# Reshaping a minibinder against a YolD-like protein

The target is a YolD-like family protein from Lachnospiraceae: MASADDAAQFMPFAALKGFEEALRAKERIIVDKVELSEDALDYLDYQLSIIKVGDMVEAIYYDDDAYVKISGLVSRINTKAKYITIVKTDVSFDDIRELRF

The starting design is a helical minibinder of 91 residues: SEREEARRELHRYFSEADAEELRRQLRRRFPNFKRIMEKLGRGGEPSEAEVDEMVRAKDWFKKEFYRKNPDAIDASRREILIVLVALTLVQ

Modelled complex:
Amino acid sequence: MASADDAAQFMPFAALKGFEEALRAKERIIVDKVELSEDALDYLDYQLSIIKVGDMVEAIYYDDDAYVKISGLVSRINTKAKYITIVKTDVSFDDIRELRF
Amino acid sequence: SEREEARRELHRYFSEADAEELRRQLRRRFPNFKRIMEKLGRGGEPSEAEVDEMVRAKDWFKKEFYRKNPDAIDASRREILIVLVALTLVQ
């Protein structure tokens, strides 16, 4: 095994490879943002009206260039600013494609 | 060296002053991120919780990257990630 000094010498690119592999395992599907139908928007509005802090939810939301799935506890709902916080991630209502709870 | 190459990539996009501010924010927002990167550098496998922090850090950094570099619309995912790794592991 290489010494600690040798490991430090290679860390940037070895760390990069591990990072890339971990992100790939999470799988992001790069797509354009999809406009929801009127019915889907109505259903989402209903869901957001009944969701509460402490609910366990699964959300599919648009993040930059891809839809991402996140699961966790709702820690905050801010209807005035139009976002929901799942664990420590703030998700705008406008970016949500699907919500399950 | 790999360190010099990584530092060069970092400074393509950020002044030293901007990089230092980003390091401070990174430590505050993602307290385990440096330790996770060091673990990956040694060939270790991250836990599920560590991967979650890596994703959040990457998402945060991607937004900061484009805020400071709006003309870098063609930057590859790998390029953005090496800059983040450099920010974390290289001074």

The site is a helical stretch of the target, where nonpolar P12, F13, L16, F19 and L23 lie among charged E20, K26 and E27. Binder helices 3, 4 and 5 meet around target F19, while helix 1 reaches target F13.

All structures and outcomes here come from computational prediction, not from measurement. Each variant makes one replacement in the parent, the best design so far, and is compared with it.

## 1. I73V

Binder I73 sits in a loop and has no steady contact with the target. Shortening it to valine leaves predicted stability about the same. V73 finds no partner either, which probably explains why a methyl group can be spared.

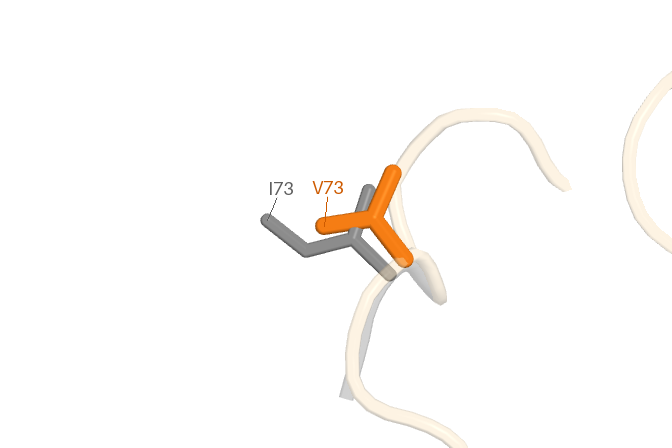
I73V, with the old side chain gray and the new one orange; target residues, blue in the close-ups, are too distant to appear here. Dashes in these pictures mark polar contacts in a single prediction; the text follows the consensus of the predictions, so the two can differ.

## 2. L84D

L84, on binder helix 5, rests against target F19. Aspartate in its place is predicted to destabilize the complex. No reliable pose emerges, so new contacts cannot be read. A likely cause is the cost of stripping water from a carboxylate to seat it beside a nonpolar ring.

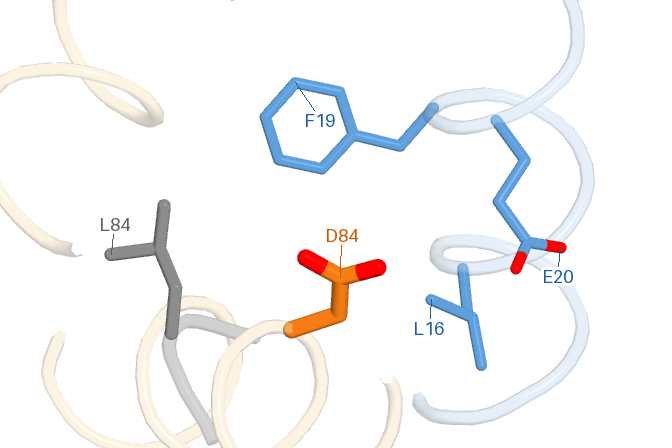
L84D laid onto the parent's pose, with target L16, F19 and E20.

## 3. F33D

Binder F33 meets target F19 from helix 3. With aspartate here, the predicted destabilization is large. The variant cannot be placed on the target with confidence, plausibly because a small charged group leaves a gap where a ring filled the hydrophobic cluster.

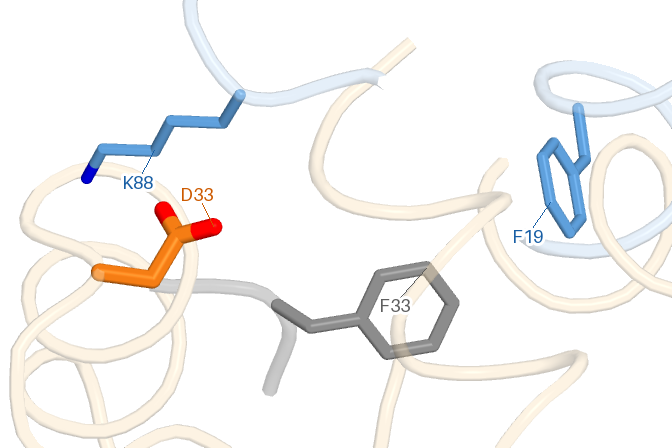
F33D laid onto the parent's pose, with target F19 and K88.

## 4. E38L

E38, also on binder helix 3, makes no lasting target contact. Leucine is predicted neither to stabilize nor to destabilize the complex. L38 likewise stays unengaged, suggesting that extra hydrophobic surface is worth little without something to cover.

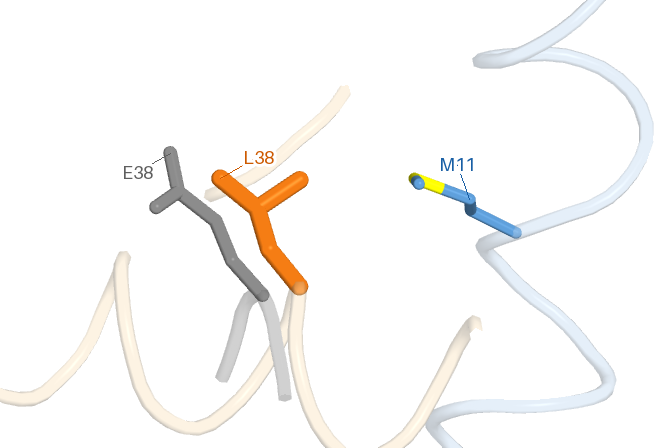
E38L, with target M11.

## 5. D52E

On binder helix 4, D52 forms a salt bridge with target K26. Lengthening it to glutamate has little predicted effect on stability. E52 keeps the bridge, the flexible lysine presumably accommodating either length of acid.

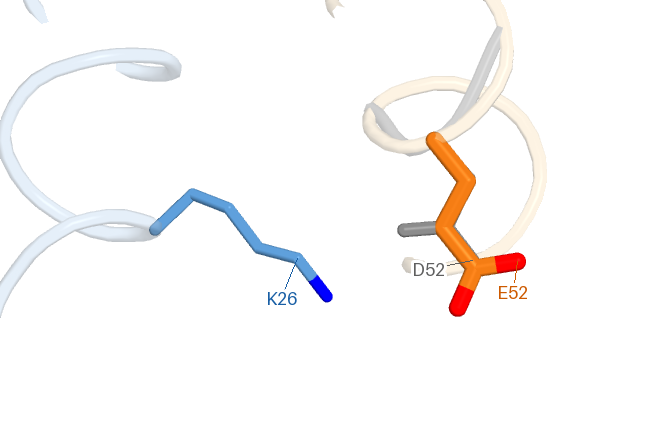
D52E, with target K26.

## 6. I82K

Binder I82, on helix 5, lies against target F13 and L16. The lysine variant is predicted to be about as stable as the parent. K82 retains target L16 but loses F13, while binder V85 gains target F19. Lysine's hydrocarbon stem may supply some of isoleucine's packing while its charged tip stays in water.

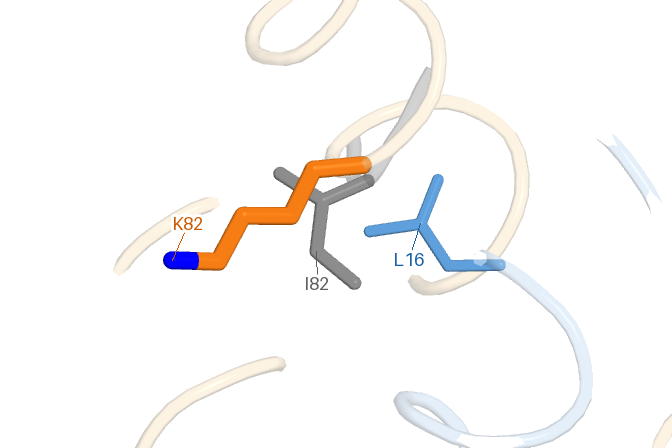
I82K, with target L16.

## 7. K62M

K62, on binder helix 4, has no regular partner on the target. Methionine is predicted to stabilize the complex, and this variant becomes the parent.

M62 only grazes M56, S71 and G72 on the target's strands, but the pose shifts. Binder Y66 now lies against target M56 and G72, and binder V55 against target K26, while binder R77 leaves target L23. The benefit may come more from this reseating than from methionine's own contacts.

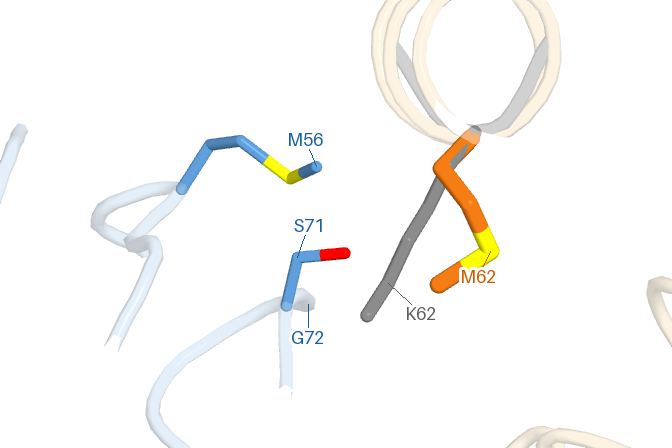
K62M, with target M56, S71 and G72.

## 8. M62H

Histidine now replaces binder M62, with its light touch on target M56, S71 and G72. The prediction is a less stable complex. H62 holds no steady contact. Binder V55 loses target K26, and a backbone hydrogen bond between binder D74 and target K88 disappears, although other packing appears. Perhaps the stiffer, more polar ring suits the shifted pose less well than flexible methionine.

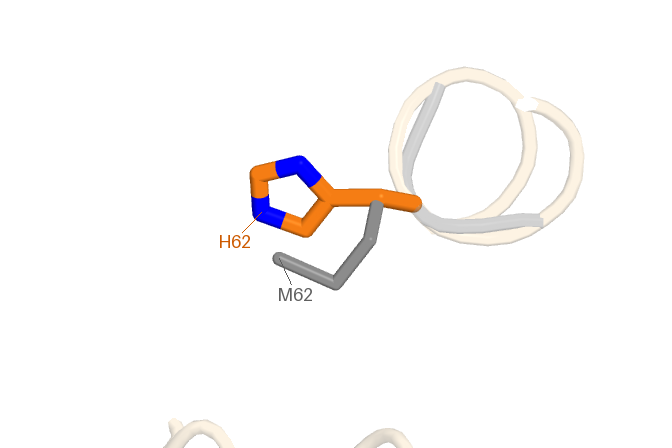
M62H, with no target residue near enough to draw.

## 9. M37Q

Binder M37, on helix 3, presses against target F19. Exchanging it for glutamine is predicted to destabilize the complex. Q37 merely brushes target A15 and F19, and binder V55 and V85 lose target K26 and L16, respectively. Glutamine is close to methionine in size, so its polar amide is the likelier problem.

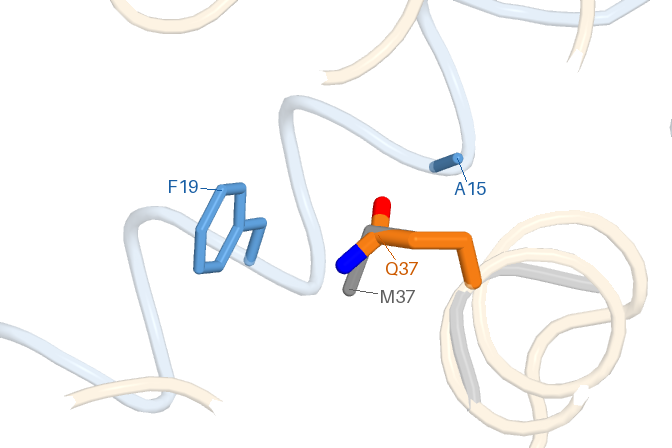
M37Q, with target A15 and F19.

## 10. A6M

A6, on binder helix 1, touches target P12. Predicted stability hardly moves with methionine. M6 reaches both target P12 and F13, binder E2 gains a hydrogen bond to the backbone of target F13, and binder E38 meets target F10. The contacts do not explain why these additions bring no gain.

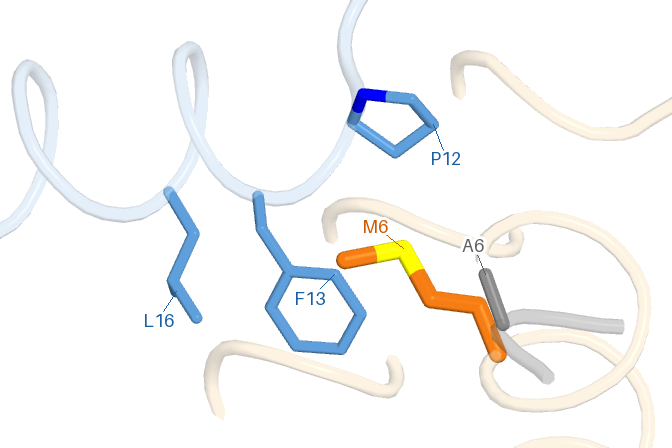
A6M, with target P12, F13 and L16.

## 11. M54E

From helix 4, binder M54 leans on target F19. Glutamate destabilizes the modelled complex. E54 still contacts that ring, though binder I73 loses its contact with target S75. Keeping a contact is apparently not enough when it brings a charge into nonpolar surroundings.

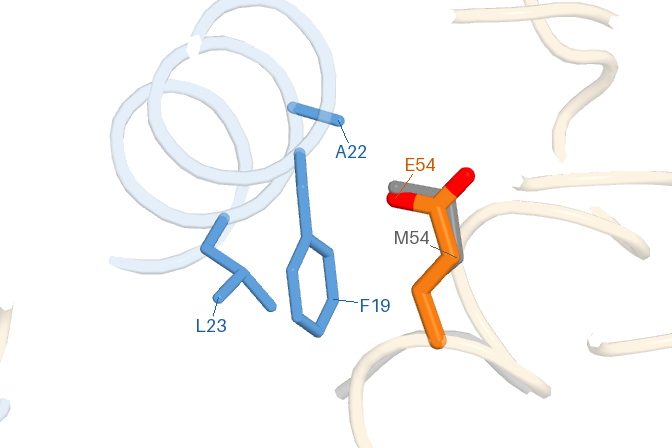
M54E, with target F19, A22 and L23.

## 12. E2L

In the parent, binder E2 on helix 1 lies against target P12 and F13. A leucine here is predicted to destabilize the complex. L2 keeps only target F13, and binder E5 loses its hold on that ring. Glutamate near a helix's N-terminus generally supports the fold, so the replacement may unsettle this end of the binder.

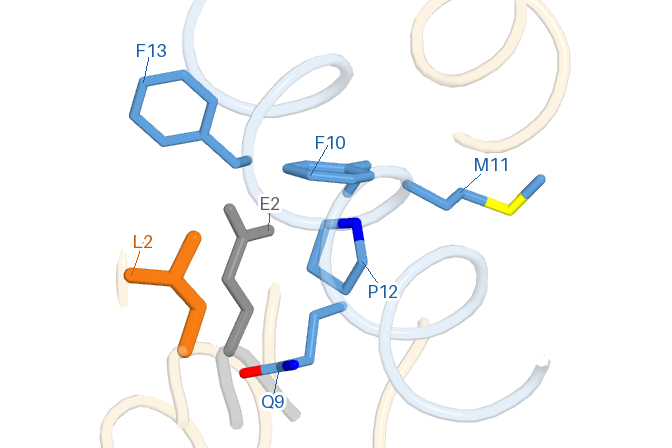
E2L, with target Q9, F10, M11, P12 and F13.

## 13. L40R

Binder L40, on helix 3, fits against target A15, G18 and F19. Arginine is predicted to destabilize the complex severely, and no trustworthy pose is found. The target's small alanine and glycine probably allow a close approach that leaves little room for a long, charged side chain.

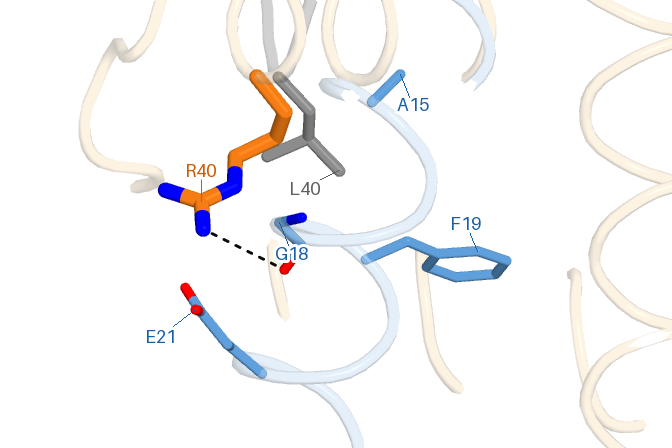
L40R, with target A15, G18, F19 and E21.

## 14. L81S

L81, on binder helix 5, spans target F19 and L23. Serine lowers the predicted stability of the complex. S81 makes only glancing contact with target L16, F19 and E20, and is probably too small and polar to fill leucine's place. New packing between binder M37 and target A15 does not compensate.

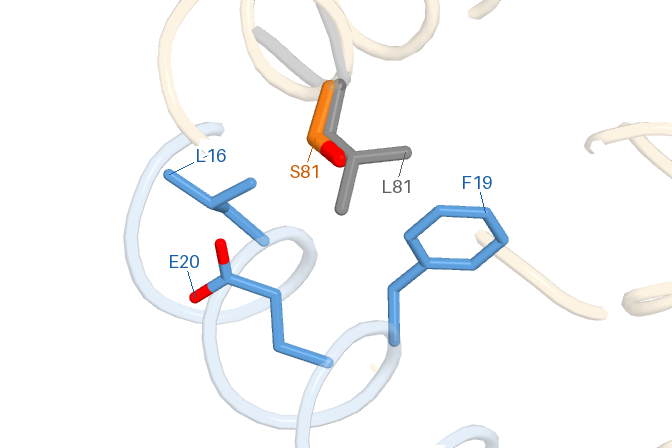
L81S, with target L16, F19 and E20.

## 15. R3D

On binder helix 1, R3 rests against target Q9. Reversing its charge leaves the modelled complex about as stable as before. D3 just skims target F10 and P12, which suggests that neither the old contact nor the positive charge contributes much.

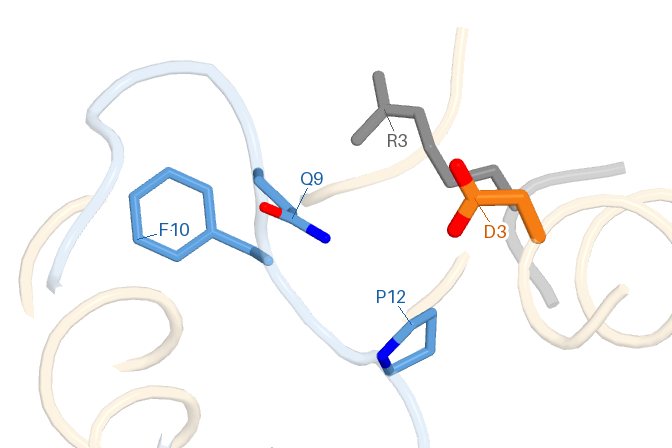
R3D, with target Q9, F10 and P12.

## 16. M37K

Binder M37, still against target F19, is now replaced by lysine. A large destabilization is predicted, with no dependable pose to inspect. Together with the glutamine variant, this suggests that polarity is costly here and a full charge costlier still.

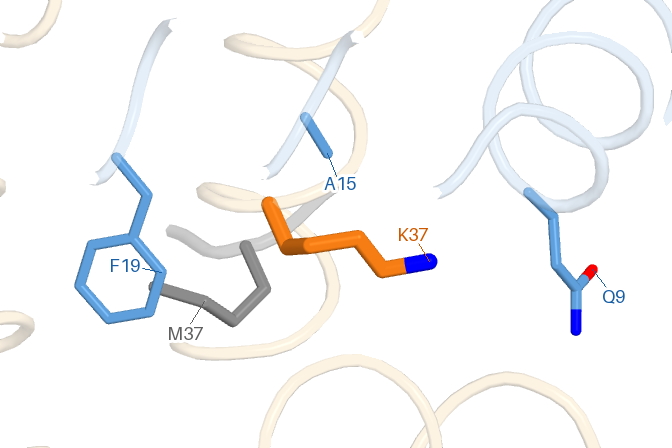
M37K, with target Q9, A15 and F19.

## 17. R77L

In the parent, R77 on binder helix 5 forms a salt bridge with target E27. Leucine is predicted to stabilize the complex greatly, and is carried forward alongside K62M.

L77 settles against target V87, and binder S76 against target K88. The gain comes despite the loss of both the bridge and the backbone hydrogen bond between binder D74 and target K88, and despite binder D59 nearing the like charge of target E27. Covering nonpolar surface on this target loop may be worth more than an ion pair that competes with water.

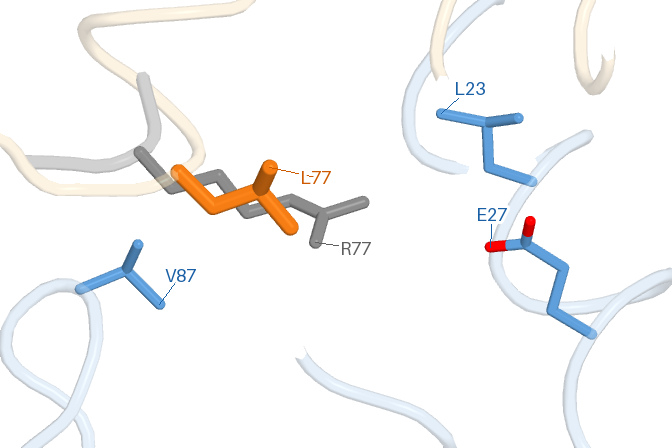
R77L, with target L23, E27 and V87.

## 18. F33Y

Tyrosine adds a hydroxyl to binder F33, the helix 3 ring that contacts target F19. This is predicted to destabilize the complex. Y33 keeps the contact, while binder V51 gains target A22 and binder L89 gains target P12, so the contacts alone do not explain the loss. Given the aspartate result, the position may tolerate polar groups poorly even when the ring is kept.

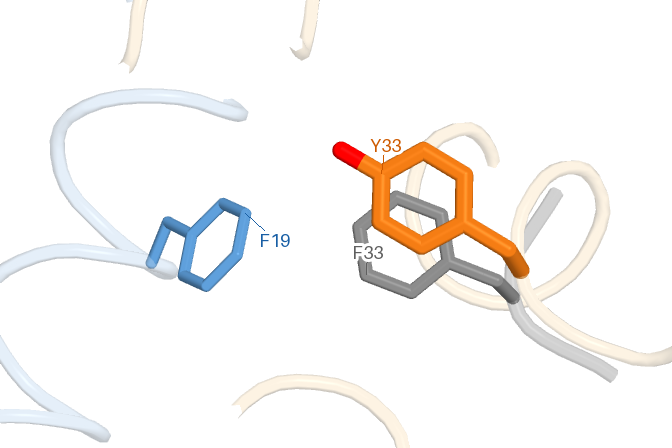
F33Y, with target F19.

## The final design and what the target wants

The best design is K62M+R77L, predicted to form a far more stable complex than the starting binder: SEREEARRELHRYFSEADAEELRRQLRRRFPNFKRIMEKLGRGGEPSEAEVDEMVRAKDWFMKEFYRKNPDAIDASLREILIVLVALTLVQ

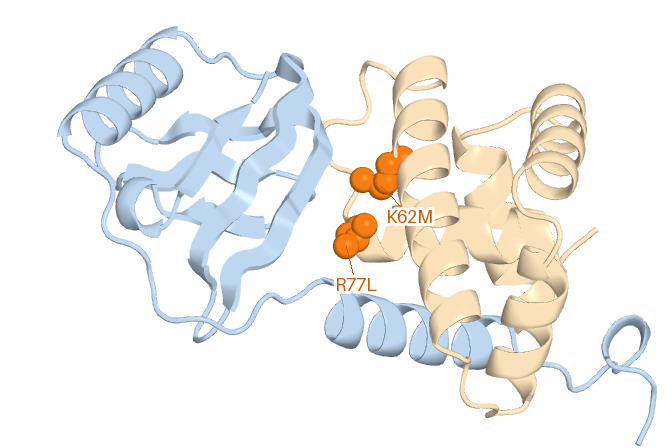
The final complex, with the target pale blue, the binder pale orange, and binder M62 and L77 as orange spheres.

The predictions favor a nonpolar enclosure around target F19, built from binder F33, M37, L40, M54, L81 and L84. These positions call for substantial hydrophobic side chains. Every polar or charged replacement tried among them is predicted to destabilize the complex, most sharply F33D, M37K and L40R.

Beside this core, the predictions favor leucine at binder position 77, facing target V87, and methionine over lysine or histidine at binder position 62, near the target's strands. Charge still has a place at the edges: glutamate is preferred to leucine at binder position 2, either acid at binder position 52 pairs with target K26, and binder R78, never varied, bridges to target E20. Binder positions 3, 6, 38, 73 and 82 each tolerate the one replacement tried.

In short, the predictions favor extending hydrophobic contact toward the target's strands and V87 loop, while avoiding polar or charged side chains around target F19.